Designing a minibinder against a bacterial WYL domain-containing protein

A proline in a surface loop marks this site on a bacterial WYL domain-containing protein. Nearby lie a helix with mixed charged and nonpolar side chains, and a hydrophobic patch around a tyrosine. None of these binders was made or assayed, so every structure and binding effect is a prediction.

Target sequence: MGGGGSGEERAQALVLRDVAEQGYTVHARITVDAPADEVLARINPTVGVVERVDDDHCVLVTGADSVHTIAAYIGMLGMDFHVTDPPELVAALELMAARYLRALPTHRP

Starting binder: QNYIYFGPPSEKNLRRIQRMIRRLEREEREAEAKVAAARAAGPGAPPSPADRDDMDRLAAARRLKRAAYEHERYMKREIALMQ

The predicted pose of the binder on its target:
Amino acid sequence: MGGGGSGEERAQALVLRDVAEQGYTVHARITVDAPADEVLARINPTVGVVERVDDDHCVLVTGADSVHTIAAYIGMLGMDFHVTDPPELVAALELMAARYLRALPTHRP
Amino acid sequence: QNYIYFGPPSEKNLRRIQRMIRRLEREEREAEAKVAAARAAGPGAPPSPADRDDMDRLAAARRLKRAAYEHERYMKREIALMQ
């Protein structure tokens, strides 16, 4: 019988929501193909709320003043993720992916 | 170091972290007081669901506070290196 998130995980999300800064110009929800506790172990938890979806998926809710900051941040997670909005973040990720592909020794457009 | 930014080191972002730290310190003090009051009221009794919630909030506030101090330290160091 699987349980939901721990009481500590729920408490952390509630406290973070109460103490979080406001006024970031970009907000994003990033679906991550990993358990919430794995994501929480890899990030500084003050930078976003991690919402559990199921045993294998979670959502990182975060904000920044630049999509490039968010794109670089989620690119360093080492986990698969999915973004549908905002469109500016999708575009930033597409540009980064293209740069990475061009950097490979056998790259050809 | 396992830290993450929402932006480059700057006085603006340092002040954001410092405000978050002050709020976390308040959350910690409030949760500590509730845990202490519950223990004083019933020494040796098992914690109620409400007592467990307060204990979980205290642990969360402490964990987040430590993470926020690490972030603040990093930003202070980076800002100093820019000078």

The binder met the target with an N-terminal loop and two helices. Each variant was made from the template, meaning the best design so far, and compared with it.

R19T+L64S+A67N was predicted to diminish binding severely. Binder R19 had paired with target E21, while L64 and A67 in the second helix had rested on target P45, with L64 also covering Q12, V15 and L16. The variant could not be placed reliably; shrinking a leucine to a polar serine may have been costly.

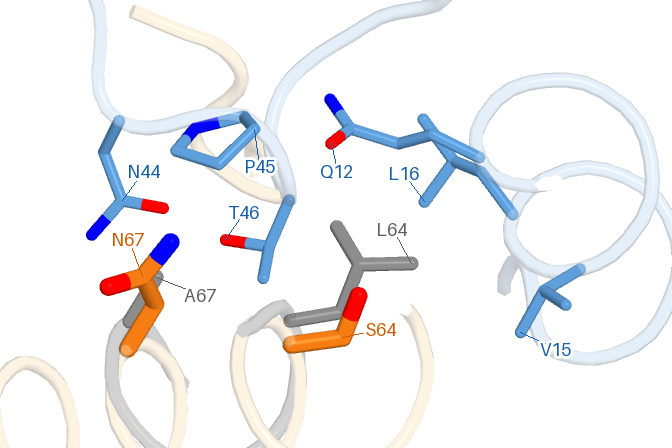
L64S and A67N overlaid on the template pose near target V15, N44 and P45, with old side chains gray, new ones orange and target residues blue. Here and below, any dashes link polar atoms that lie close in one sampled model; the text follows the consensus of the predictions, so the two can differ.

N2P+M20R+A61L was expected to be a weaker binder. In the first helix, M20 had touched target V19 and T46; arginine instead met D18, Q22 and the T46 backbone. Binder L61 reached target A11, and P2 grazed target R42. The binder shifted and its R19 lost the salt bridge to target E21, but no single cause stood out.

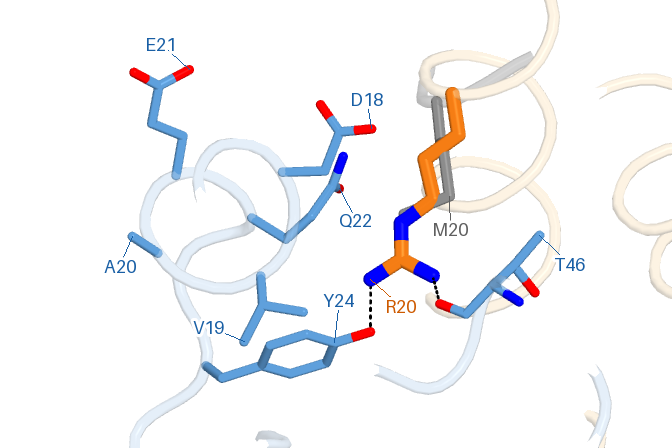
M20R among target D18, V19, Q22 and T46.

With R16E+L64R, the modelled interaction got much weaker. No dependable pose emerged, but the old contacts suggested two problems. Glutamate reversed the charge that the first helix had offered target D65, and arginine put a charge where leucine had met nonpolar target V15, L16 and P45.

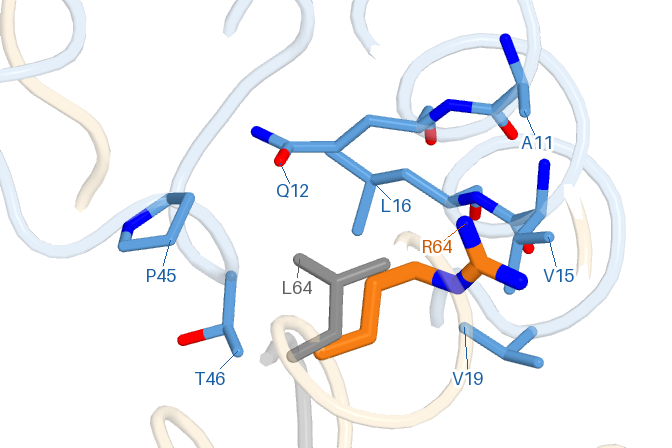
L64R overlaid on the template pose beside target V15, L16 and P45.

I4L+R19K+A60L was predicted to be very damaging. In a shifted pose, loop residue 4 traded target V47 and Y73 for I43, M76 and L77, and formed backbone hydrogen bonds with target R42 and N44. Binder K19 failed to keep the salt bridge to target E21. L60 spread across target R10, A11 and L14, and its bulk may have displaced the second helix.

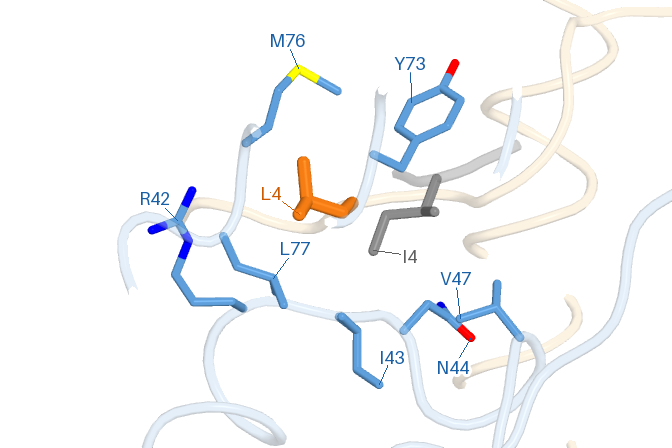
I4L with target R42, I43, N44, M76 and L77.

F6L+A59V+A60S was expected to hurt. The binder's loop F6 had lain along target strand residues T62, G63 and A64; leucine left them for T69 and Y73, keeping V47. Binder S60 retained target A11 but lost Q12, and V59 made no lasting contact. Either change in packing could have contributed.

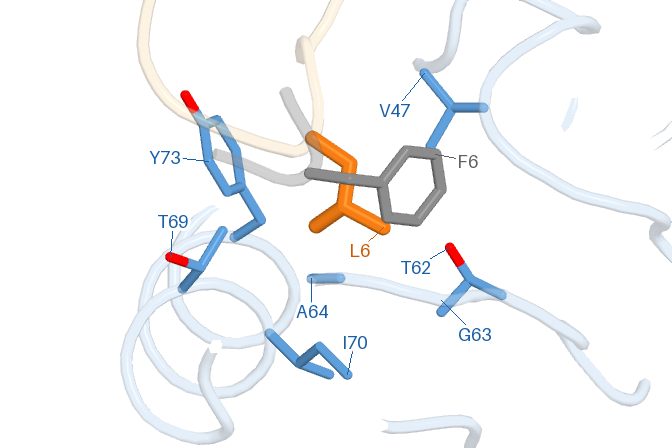
F6L near target V47, T62, T69 and Y73.

M20L+R57F+A67R was predicted to boost binding and became the template. In the second helix, R57 had contacted target V15 and D18; phenylalanine instead lay across G7, R10, A11 and L14, where the small glycine and alanine plausibly left room for a ring. Binder L20 touched target D18 and T46, while R67 preserved alanine's contacts. The pose shifted, pairing the binder's I4 backbone with target R42 and N44. That pairing had also appeared in poorer variants, so it was not sufficient alone.

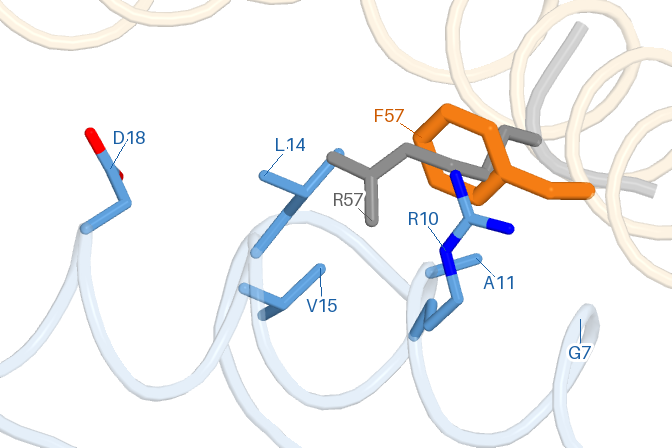
R57F against target G7, R10, A11 and L14.

P8R+D53Y+E70D made the modelled interaction weaker. Binder D53, in the second helix, had formed a salt bridge with target R10 and a hydrogen bond to the G7 backbone. Tyrosine touched target S6 and G7 but made neither bond, a possible cost. Binder positions 8 and 70 stayed peripheral.

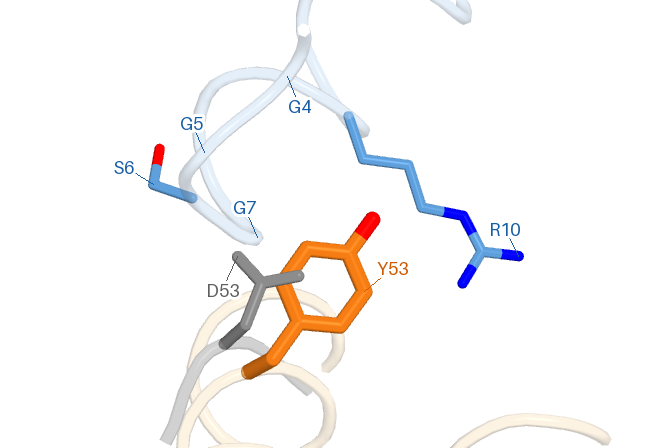
D53Y beside target S6, G7 and R10.

L24V+D53P+L64F was expected to be a far weaker binder. Proline gave up all of the aspartate's contacts and may have disturbed the second helix, whose F57 lost target G7. F64 met target V15, P45 and T46 just as leucine had, so any penalty from its size was not evident in the contacts. Binder residue 24 still only brushed target L14.

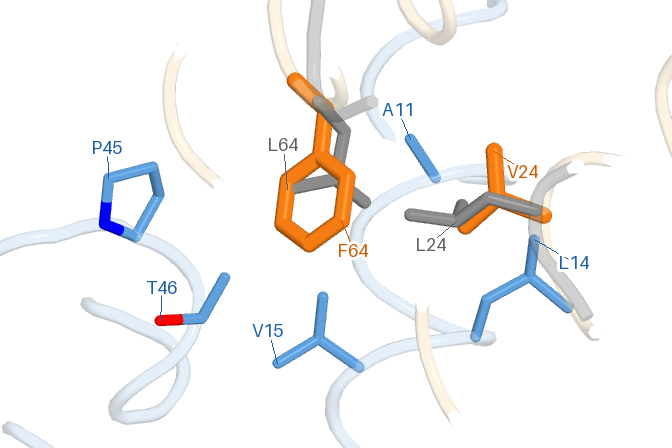
L64F and L24V with target L14, V15, P45 and T46.

For F57V+R63K+R67H, the prediction was diminished binding. Valine reached only target R10, apparently too short to cover the ring's footprint. Lysine dropped the salt bridge from binder R63 to target E8, and binder D53 lost its contacts too. H67 kept those with target N44 and P45.

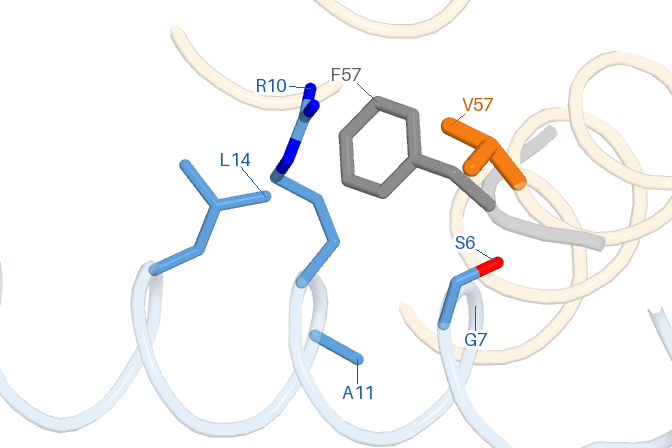
F57V facing target G7, R10, A11 and L14.

Y3F+R19A+L64Y was expected to hurt badly. Binder Y64 gained a hydrogen bond to target E8 and kept V15 and P45, but left T46. Meanwhile the binder's I4 backbone came away from target R42 and N44. Binder positions 3 and 19 were marginal before and after, so the larger ring at 64 may have unseated the loop.

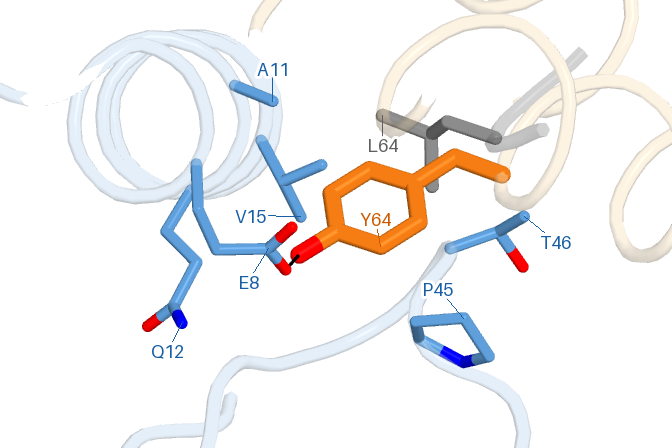
L64Y among target E8, Q12, V15 and P45.

After I4E+L20Y+R67S, the modelled interaction was far weaker. Binder I4 had nestled against target Y73, M76 and L77. Glutamate left that patch and lost the backbone bond to target R42, probably because a carboxylate suits such a nonpolar surface poorly. Binder Y20 and S67 kept their predecessors' contacts.

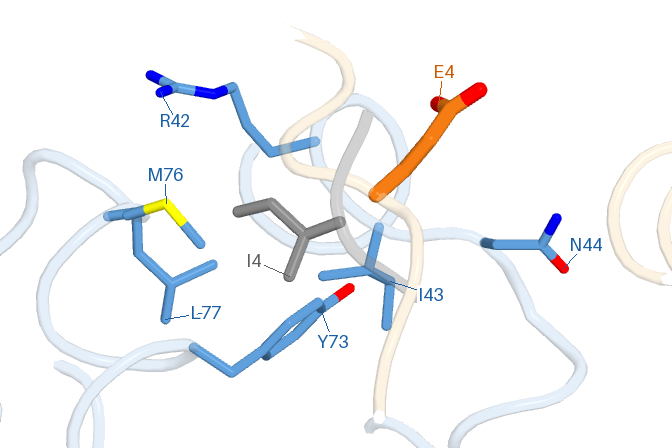
I4E near target R42, N44, Y73, M76 and L77.

F57L+L64F+A68F was predicted to be highly damaging. Its position on the target was too uncertain to read new contacts. The mutations removed the ring lying over target G7 and A11 and added two near P45 and T46, where crowding was a plausible problem.

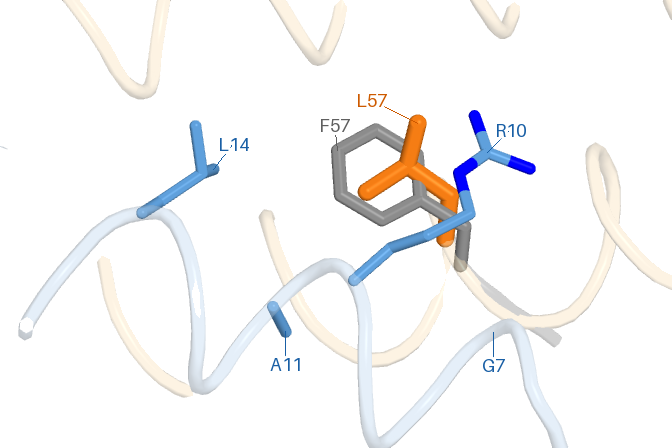
F57L overlaid on the template pose by target G7, R10, A11 and L14.

F6M+G7N+V35I was expected to be a stronger binder, and all three mutations were carried forward. Binder G7 had only skimmed the target, whereas asparagine hydrogen-bonded to the target G63 backbone and touched A64. Methionine kept just target V47 and Y73 from phenylalanine's broader footprint, and binder I35 stayed off the interface. The new bond to the strand was a likely contributor, though it was never isolated.

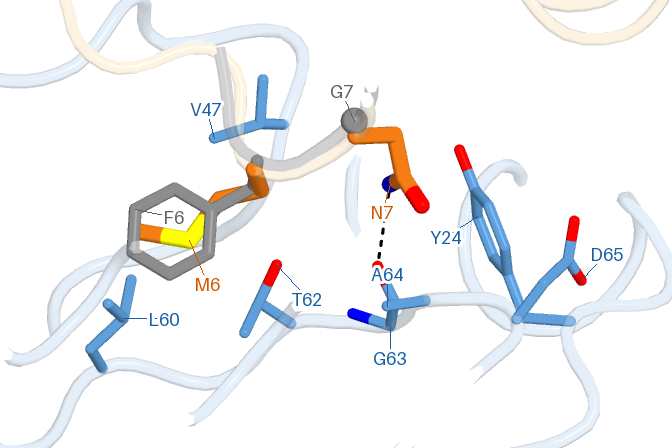
F6M and G7N with target V47, T62, G63 and A64.

Y5M+R19T+R23K was predicted to be tolerated, with about the same binding, and the template was kept. Binder R23 had paired with target E21 while sitting near positively charged R17; lysine bridged both D18 and E21. However, T19 lost a hydrogen bond to target Q22, M5 loosened from target N44, and binder N7 let go of target G63. Gains and losses may have cancelled.

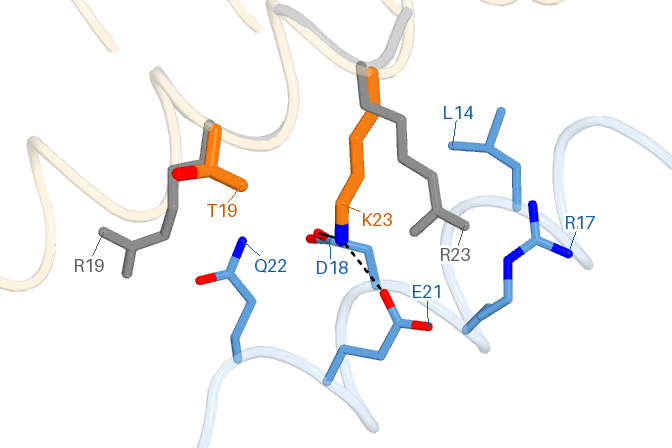
R23K and R19T beside target R17, D18, E21 and Q22.

D53H+A61L was expected to help, and the pair entered the template. By then, binder D53 offered only a hydrogen bond to target S6; histidine kept it and also leaned against that serine. L61 lightly touched target A11 and L14, where alanine had made no lasting contact, and binder F57 regained target A11. Snugger packing was a plausible reason, although A61L had earlier been part of a poorer variant.

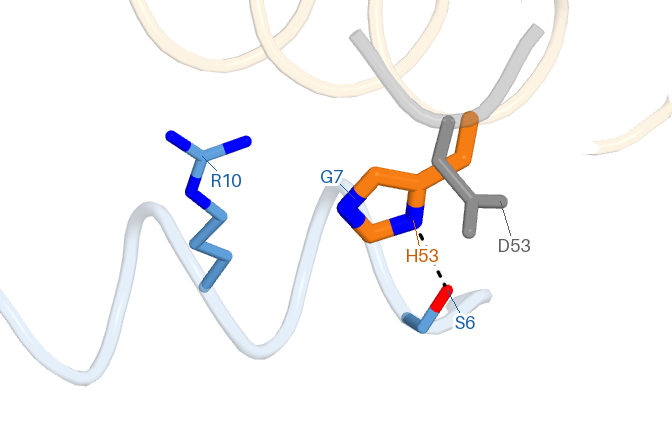
D53H next to target S6, G7 and R10.

R16Q+A60V was predicted to diminish binding sharply. Glutamine kept the bonds to target Q22 but lost arginine's contact with Y24 and its salt bridge to D65. Valine added target G7 and A11 to alanine's contact with E8, possibly crowding the two helices. Either mutation could have been responsible.

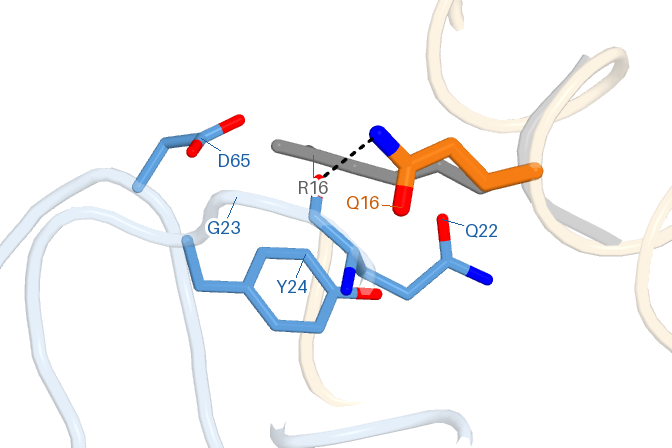
R16Q with target Q22, Y24 and D65.

The best design carried F6M+G7N+M20L+V35I+D53H+R57F+A61L+A67R. It was expected to be a far stronger binder than the start, and its interface was modelled with confidence.

Final binder: QNYIYMNPPSEKNLRRIQRLIRRLEREEREAEAKIAAARAAGPGAPPSPADRHDMDFLAALRRLKRRAYEHERYMKREIALMQ

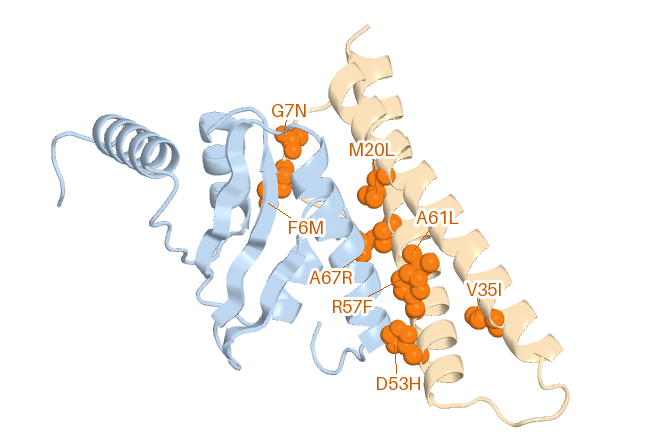
The final complex, with the target pale blue, the binder pale orange and side chains changed from the start as orange spheres.

Since mutations always came in groups, the preferences of single positions remained inferences. In the binder's loop, the predictions favored isoleucine at 4 against target Y73, M76 and L77, with its backbone paired to target R42 and N44. They also favored asparagine at 7, bonded to target G63, alongside a nonpolar methionine at 6. In the first helix, they favored arginine at 16 for target Y24 and D65, and leucine at 20 by target T46.

In the second helix, the predictions favored an aromatic ring at 57 over target G7, R10, A11 and L14, histidine at 53 by target S6, a small alanine at 60, arginine at 63 for target E8, and leucine at 64 between target V15 and P45. The changes to avoid were proline or tyrosine at 53, smaller side chains at 57, bulk at 60, and loss of the positive charge at 16. Every variant that replaced binder I4 or L64, even with another hydrophobic residue, was predicted to bind far more weakly.